# Fitting an antibody to a patch of mixed chemistry

How does an antibody cover a surface that is greasy and charged at once? On this DUF3471 domain-containing protein from the Terrabacteria group, hydrophobic strand residues such as Ile22, Met37 and Val56 share a site with polar Asn38, basic Lys39 and Lys41, and acidic Glu27 and Glu29. A binder has to bury the hydrophobic side chains without stranding the polar ones.

The target: MVRRPTNRLPEYVGNYKAHAGIGMTVEVEEGKLMLTMNKAKIPLRSVEEDGFALNVGGNENVLRFTRDSQGNLNRINLGGMMPLIKEIAV

The starting antibody Fv: VH: QVQLVQSGGEVKKPGASVKVSCKASGYTITKNALSWVRQAPGQGLEWMGWIIPRHGITNYEQKFQGRVTMTTDTSTGTAYMELRSLTSDDTAVYYCARIGNYEDDDDSGGVMDVWGQGTTVTVSS VL: DIQLTQSPDSLAVSLGERATINCKSSQSLYFSFLGINFLAWYQQKPGQPPKLLIYWASTRASGVPDRFSGSGSGTDFTLTISSLQAEDVAVYYCQQSLQDPDTFGGGTKVDIK

The predicted pose of the binder on its target:
């Protein structure tokens, strides 16, 4: 499946939550994806299909989105942690 | 200079409501989340909830759900916290505080980096 | 909910001496993806709002004197004032921001002996 991350930023928008832990919100602001984590924003830089880099405290990490079998974007993978599941909009 | 300037102190009767304002200056209020924290006389700090002003999304501490409302007027750069059905247990200083982001020079990511001066609310029976 | 327990409740320290304040969390505050402990320290002087001192367990906020330092990881954290000054008389609070609800320690009052 071929993805076009720069012109498809709205696909990533949503609230993502772990079972008993950290929640994240993804939104588009001024043409960039913004991640809210612990109530604080950080810009996401596209580095691969469905993959975005972020820098906090001098450390660079990659946040990856994955899709279900129908191609719908439904989770964030943080590597080494349980994934965050996209919440259904009310 | 980034500042949060709160409305003046208030005296209320039990059963009334209070609405505290918090005006942001030196930054655009939609850039950061805000928390509200209160402190009863001689006591510690108690988190009440937060708001994301850009979207109006809130999360309230469970003990205040149903009687607190946090809002933002983005045209004036002002946040509001309304607490209803007041009792003497609600006598406290109420603070608004800005949540730092991860990308500014003084970025304190996820913590309350700028506080308002506080608003004293006294609920007298 | 994550509970924070500070110790001691109060301490008196001679000018120029070291003050040490502990904060213990009921759950780890370490977020491995970022390599960050979401633990902050605030100072509150009488009649003033709290002021941020330390965030991410050990990062000093801008304008905070070098005599303030934070250390620890996971569940056990320490604020150290290496050489107490008169202006450091205050109540100090730890706070976690890893998950809602944000919670504060009960505070530690620091006085001059």

All structures and outcomes here come from computation, not experiment. H: and L: mark the antibody's heavy and light chains, each numbered sequentially, and unprefixed residues belong to the target. Each variant is built on and compared with the reference, the best design so far.

## 1. H:G110A

H:G110A is predicted to improve binding. This CDR-H3 position only grazes Asn38 and Ala40 with either residue, so contacts do not explain the gain, though alanine may stiffen the loop. The variant becomes the reference.

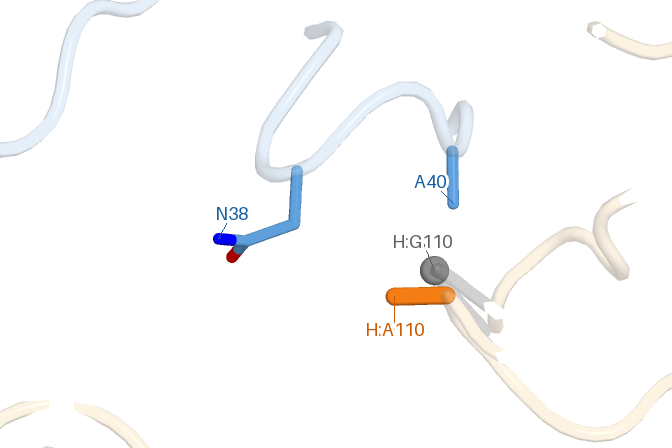
H:G110A beside Asn38 and Ala40, with the old side chain gray, the new one orange and target residues blue. Each close-up shows one of several predicted models, with close polar atoms joined by dashes; the text counts only contacts that most of the models share.

## 2. H:D107E and L:Q99L

The predicted effect of H:D107E with L:Q99L is positive. Neither acid at H:107 keeps contact with the target. In CDR-L3, however, leucine settles against Gly21 and Ile22, where glutamine had no lasting partner. That hydrophobic contact is a plausible cause, although the substitutions are not tested separately. Both are carried forward.

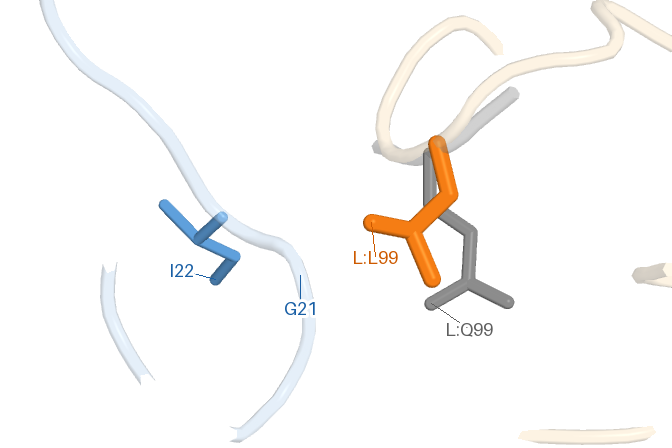
L:Q99L with Gly21 and Ile22.

## 3. H:Y102G and L:L98F

With H:Y102G and L:L98F, the antibody is far less likely to bind, by the model. In the reference, H:Tyr102 of CDR-H3 lies against Met37, Ala40, Ile42 and Val56. It also hydrogen-bonds to Asn38 and the Met37 backbone, and pairs backbone to backbone with Lys41. L:Leu98 makes a backbone hydrogen bond to Asn38. The variant cannot be placed reliably, and either substitution could be responsible. The reference stays.

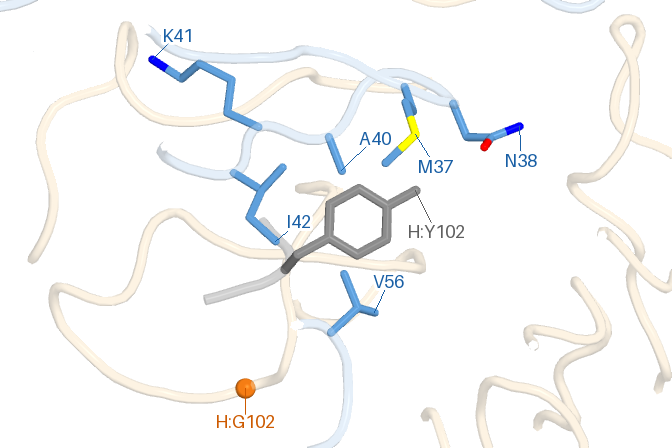
H:Y102G laid onto the reference pose, with Met37, Asn38, Ala40, Lys41, Ile42 and Val56.

## 4. H:N101Q and H:Y102L

H:N101Q plus H:Y102L is computed to be strongly unfavorable. Glutamine keeps asparagine's hydrogen bond to the Lys41 backbone but no longer nestles against that residue. Leucine still reaches Ala40, Ile42 and Val56, yet loses Met37 and all the tyrosine's hydrogen bonds. Hydrophobic contact alone may be insufficient here. Neither change is kept.

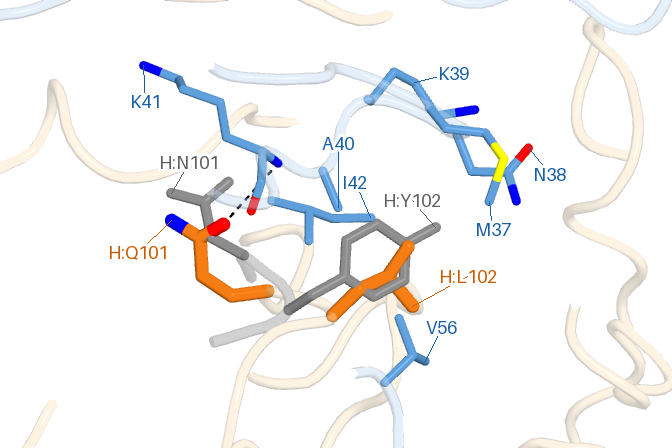
H:N101Q and H:Y102L with target residues including Met37, Lys41, Ile42 and Val56.

## 5. L:W56T

L:W56T is predicted to impair binding. The CDR-L2 tryptophan covers Val56 and Gly57, while the much smaller threonine makes no lasting contact. H:Tyr102 also loses its hold on Met37 and Asn38, suggesting that the indole helps seat the neighboring loop. Tryptophan stays.

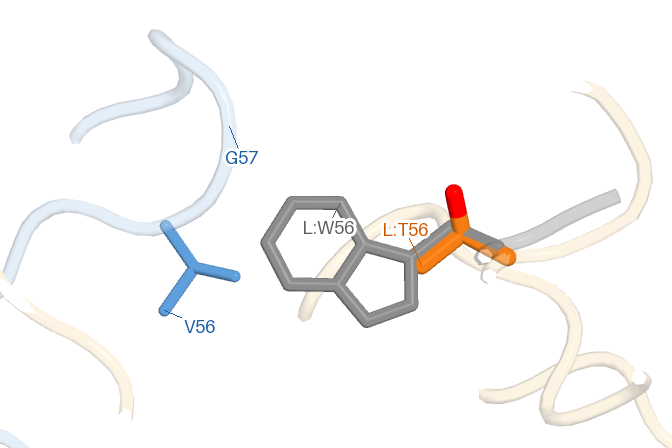
L:W56T with Val56 and Gly57.

## 6. L:D102W

L:D102W is predicted to be severely damaging. This CDR-L3 aspartate forms a salt bridge with Lys39, and with tryptophan there the model finds no dependable arrangement. Lost charge pairing, added bulk or both could account for it. The aspartate is retained.

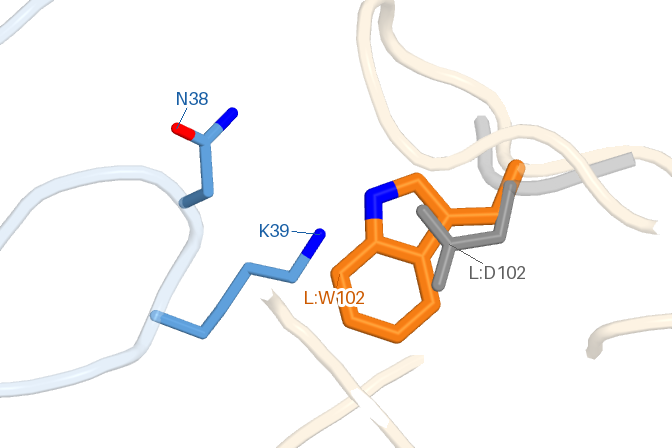
L:D102W laid onto the reference pose, with Asn38 and Lys39.

## 7. H:Y102Q and L:W56L

Combining H:Y102Q with L:W56L has a strongly negative predicted effect. Glutamine can form hydrogen bonds, but it keeps none of the tyrosine's contacts. Leucine at L:56 holds Val56 and gives up Gly57. A new contact between L:Leu34 and Asn61 apparently cannot offset the loss of both aromatic rings, and the reference stands.

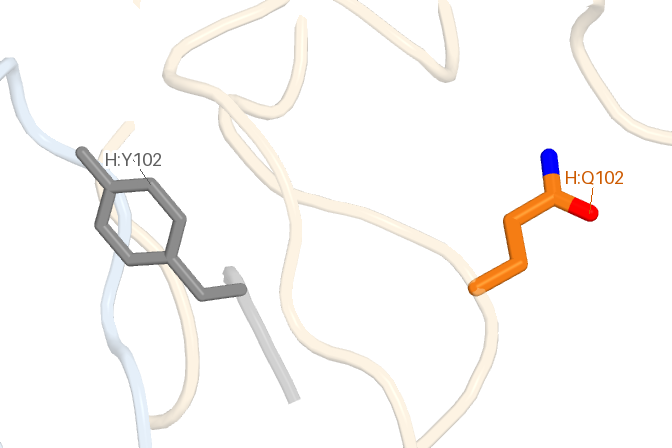
H:Y102Q with the old binder laid onto the new pose, where no target residue is close enough to draw.

## 8. H:N101S and L:S97A

H:N101S with L:S97A is computed to be unfavorable. Alanine preserves the hydrogen bond from the L:97 backbone to Asn38. The shorter serine at H:101 loses Lys41 and merely brushes Ala40, while H:Tyr102 loses its backbone pairing with Lys41 and H:Ile99 leaves Lys39. These losses point toward H:101 without isolating it. Both changes are dropped.

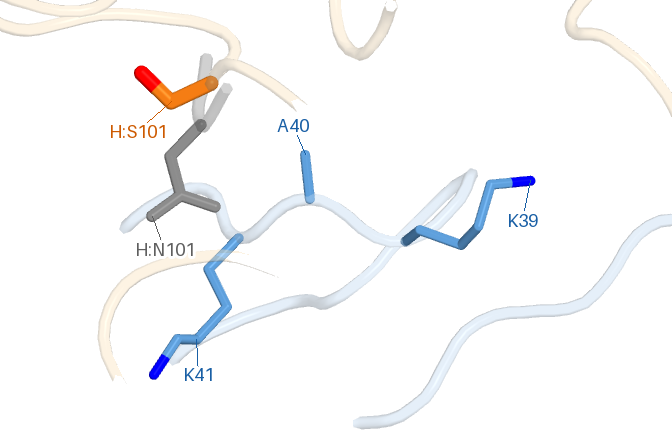
H:N101S with Lys39, Ala40 and Lys41.

## 9. L:F33L and L:L98N

Together, L:F33L and L:L98N are predicted to impair binding greatly. The CDR-L1 phenylalanine spans Leu54, Asn61, Val62, Leu63 and Leu78. Leucine keeps Leu78 and adds Met81 and a backbone hydrogen bond to Asn61, but abandons the rest, and L:Phe31 loses Ile22 and Met81. Asn38 meanwhile loses its hydrogen bonds with L:98 and H:Tyr102. Both hydrophobic and polar losses may contribute. The reference is unchanged.

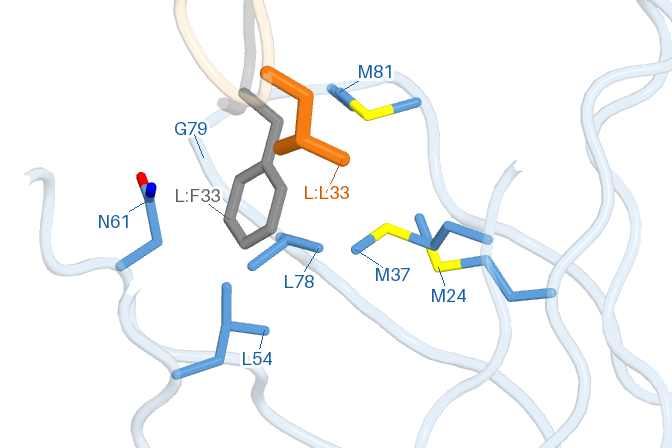
L:F33L with target residues including Leu54, Asn61, Leu78 and Met81.

## 10. H:Y102A

H:Y102A makes the antibody much less likely to bind, by the model. A methyl group cannot bridge Met37, Ile42 and Val56 as the ring does, and no convincing complex emerges. Because this substitution comes alone, it shows how heavily the modelled interface depends on the tyrosine, which stays.

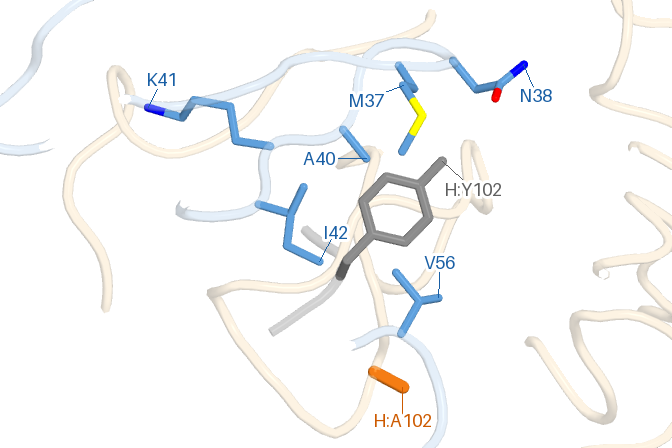
H:Y102A laid onto the reference pose, with Met37, Asn38, Ala40, Lys41, Ile42 and Val56.

## 11. H:G100L and L:F38S

The pairing of H:G100L and L:F38S is predicted to be highly damaging. In the reference, H:Gly100 skims Ala40, and L:Phe38 of CDR-L1 rests on Asn38. The variant's placement is too uncertain to interpret. Leucine may crowd CDR-H3, and serine offers little surface to replace the ring. Neither is adopted.

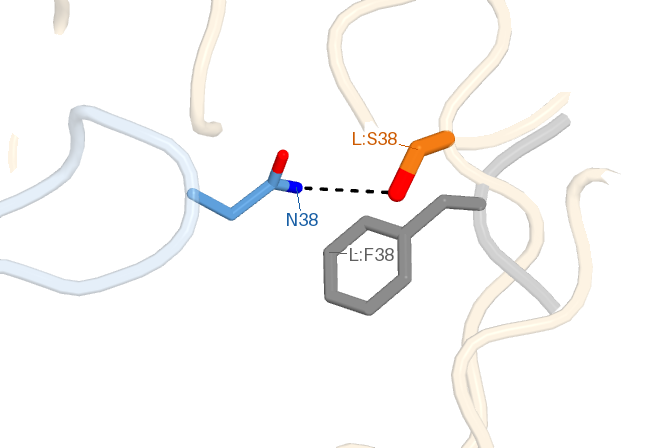
L:F38S with the target's Asn38.

## 12. L:F38V

The predicted effect of L:F38V is negative. Valine is hydrophobic but loses the contact with Asn38, so reach probably matters. The interface also shifts: H:Glu103 picks up Ile42 and Asn55, while L:Phe31 loses Met81 and L:Phe33 loses Val62. Phenylalanine remains.

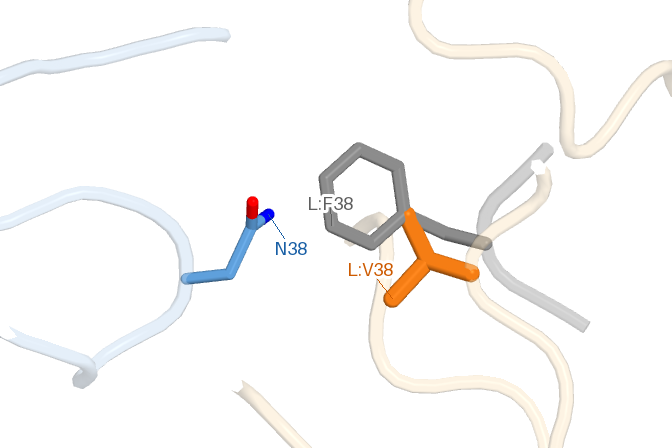
L:F38V with the target's Asn38.

## 13. H:K31Y and H:N101E

H:K31Y with H:N101E is predicted to impair binding. Lysine and tyrosine at H:31, in CDR-H1, both just skirt Lys41. Glutamate keeps asparagine's contacts with Lys41, including the hydrogen bond, but forms no salt bridge. Next door, H:Tyr102 loses its backbone pairing with that lysine, which may explain the decline. The pair is discarded.

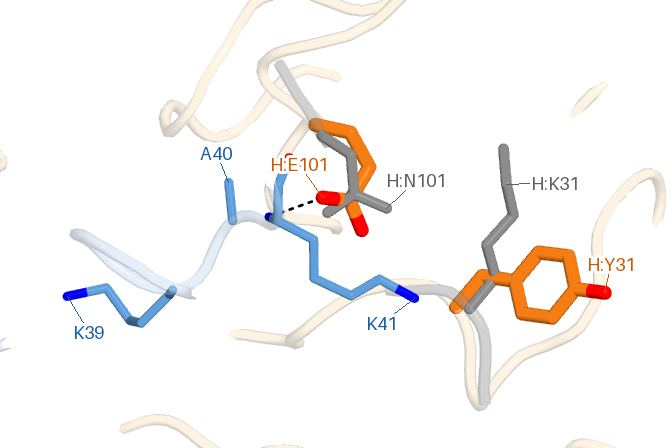
H:K31Y and H:N101E with Lys39, Ala40 and Lys41.

## 14. H:Y102K

H:Y102K is computed to be very unfavorable. The tyrosine's hydrophobic contacts and hydrogen bonds give way to a complex the model cannot settle. Lysine has length, but its flexible, charged side chain seems a poor match for the surface around Met37, Ile42 and Val56. The reference holds.

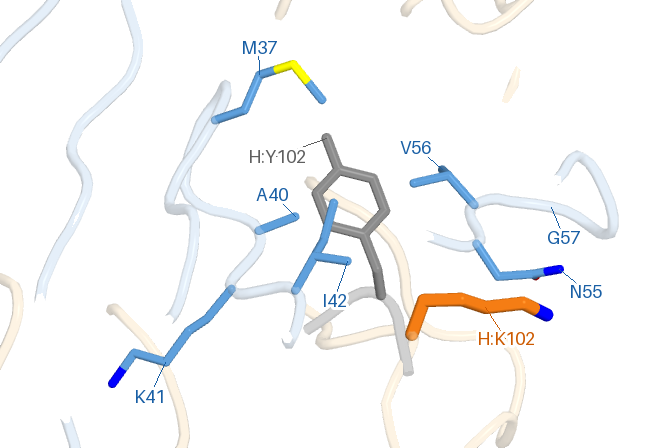
H:Y102K with target residues including Met37, Lys41, Ile42 and Val56.

## 15. H:K31E and H:N101I

A variant carrying H:K31E and H:N101I is far less likely to bind, by the model. Glutamate loses even the faint contact H:31 had with Lys41, despite its opposite charge. Isoleucine has no polar group to bond with the Lys41 backbone and only grazes Ala40 and Lys41. H:Tyr102 also loses its hydrogen bonds to Met37 and Asn38, hinting that H:101 helps position it. Neither change is kept.

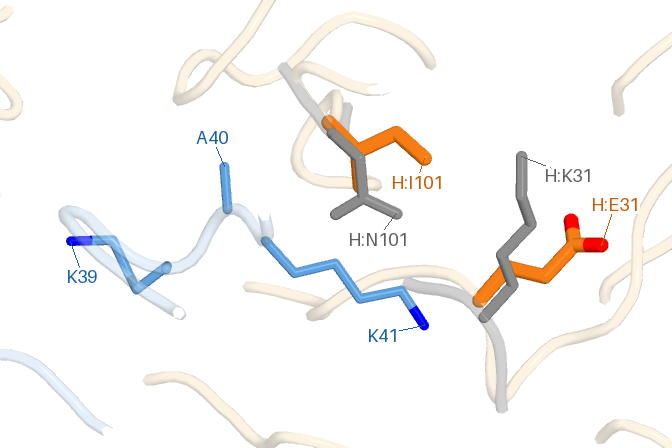
H:K31E and H:N101I with Lys39, Ala40 and Lys41.

## 16. H:I52M and H:E103Y

H:I52M with H:E103Y is predicted to be advantageous. In CDR-H2, flexible methionine reaches Lys39, where isoleucine had no stable contact. In CDR-H3, glutamate touched only Pro43, while tyrosine covers Met34 and Lys41 as well. Lysine's hydrocarbon stem offers good packing surface, so either substitution could be helping. Both enter the reference.

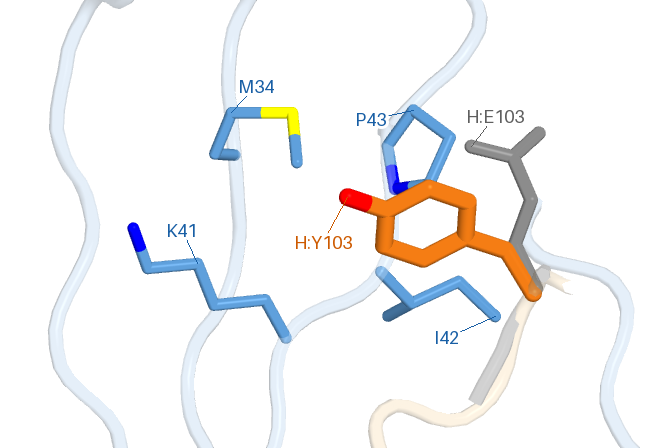
H:E103Y with Met34, Lys41, Ile42 and Pro43.

## 17. H:I29L and H:S108A

H:I29L and H:S108A are predicted to be tolerated, leaving binding about the same. Neither position, in CDR-H1 and CDR-H3 respectively, engages the target before or after these conservative changes. The reference is retained.

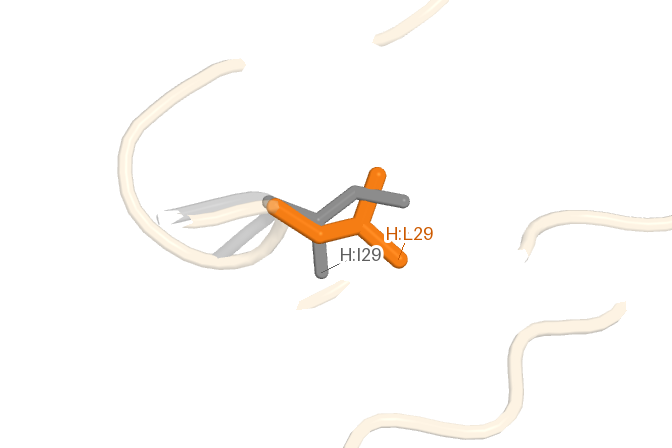
H:I29L, with no target residue near enough to draw.

## The resulting design

Variant 16 is the best overall, carrying H:I52M, H:E103Y, H:D107E, H:G110A and L:Q99L. It is predicted to bind far better than the starting antibody, though confidence in its modelled interface is only moderate.

Its sequence: VH: QVQLVQSGGEVKKPGASVKVSCKASGYTITKNALSWVRQAPGQGLEWMGWIMPRHGITNYEQKFQGRVTMTTDTSTGTAYMELRSLTSDDTAVYYCARIGNYYDDDESGAVMDVWGQGTTVTVSS VL: DIQLTQSPDSLAVSLGERATINCKSSQSLYFSFLGINFLAWYQQKPGQPPKLLIYWASTRASGVPDRFSGSGSGTDFTLTISSLQAEDVAVYYCQQSLLDPDTFGGGTKVDIK

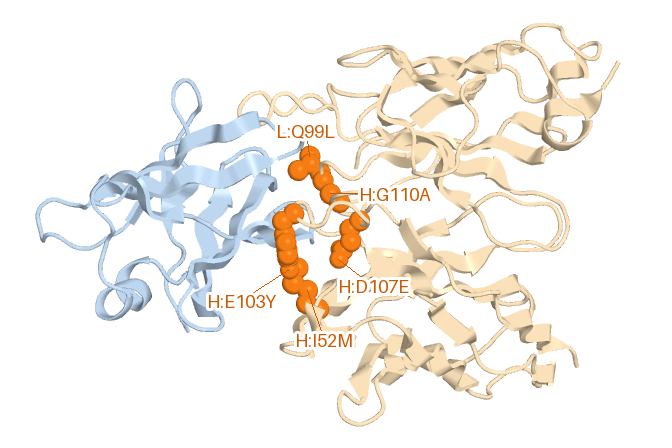
The final complex, with the target pale blue, the antibody pale orange and side chains that differ from the start as orange spheres.

## What this target wants

The predictions favor a binder centered on the stretch from Met37 to Pro43. Tyrosine at H:102 combines hydrophobic cover with hydrogen bonding, and every variant replacing it fares far worse. Beside it, asparagine appears to suit H:101, bonding to the Lys41 backbone, although its replacements all come with other changes.

Lys39 is best served, in these models, by acids at L:100 and L:102, with H:Trp50, H:Met52 and H:Ile99 alongside it. Asn38 takes backbone hydrogen bonds from L:97 and L:98. H:Arg54 and H:His55 meet the Glu27 and Glu29 patch, though neither is varied here.

The predictions also favor large aromatics on the light chain: L:Trp56 over Val56 and Gly57, L:Phe38 against Asn38 and, less certainly, L:Phe33 among Leu54, Val62 and Leu78. Added hydrophobic contact at the edges, from leucine at L:99 and tyrosine at H:103, accompanies predicted gains. The changes to avoid are shrinking those aromatic rings, trading the L:102 acid for bulk, and disturbing the hydrogen bonds from CDR-H3 to the target's backbone.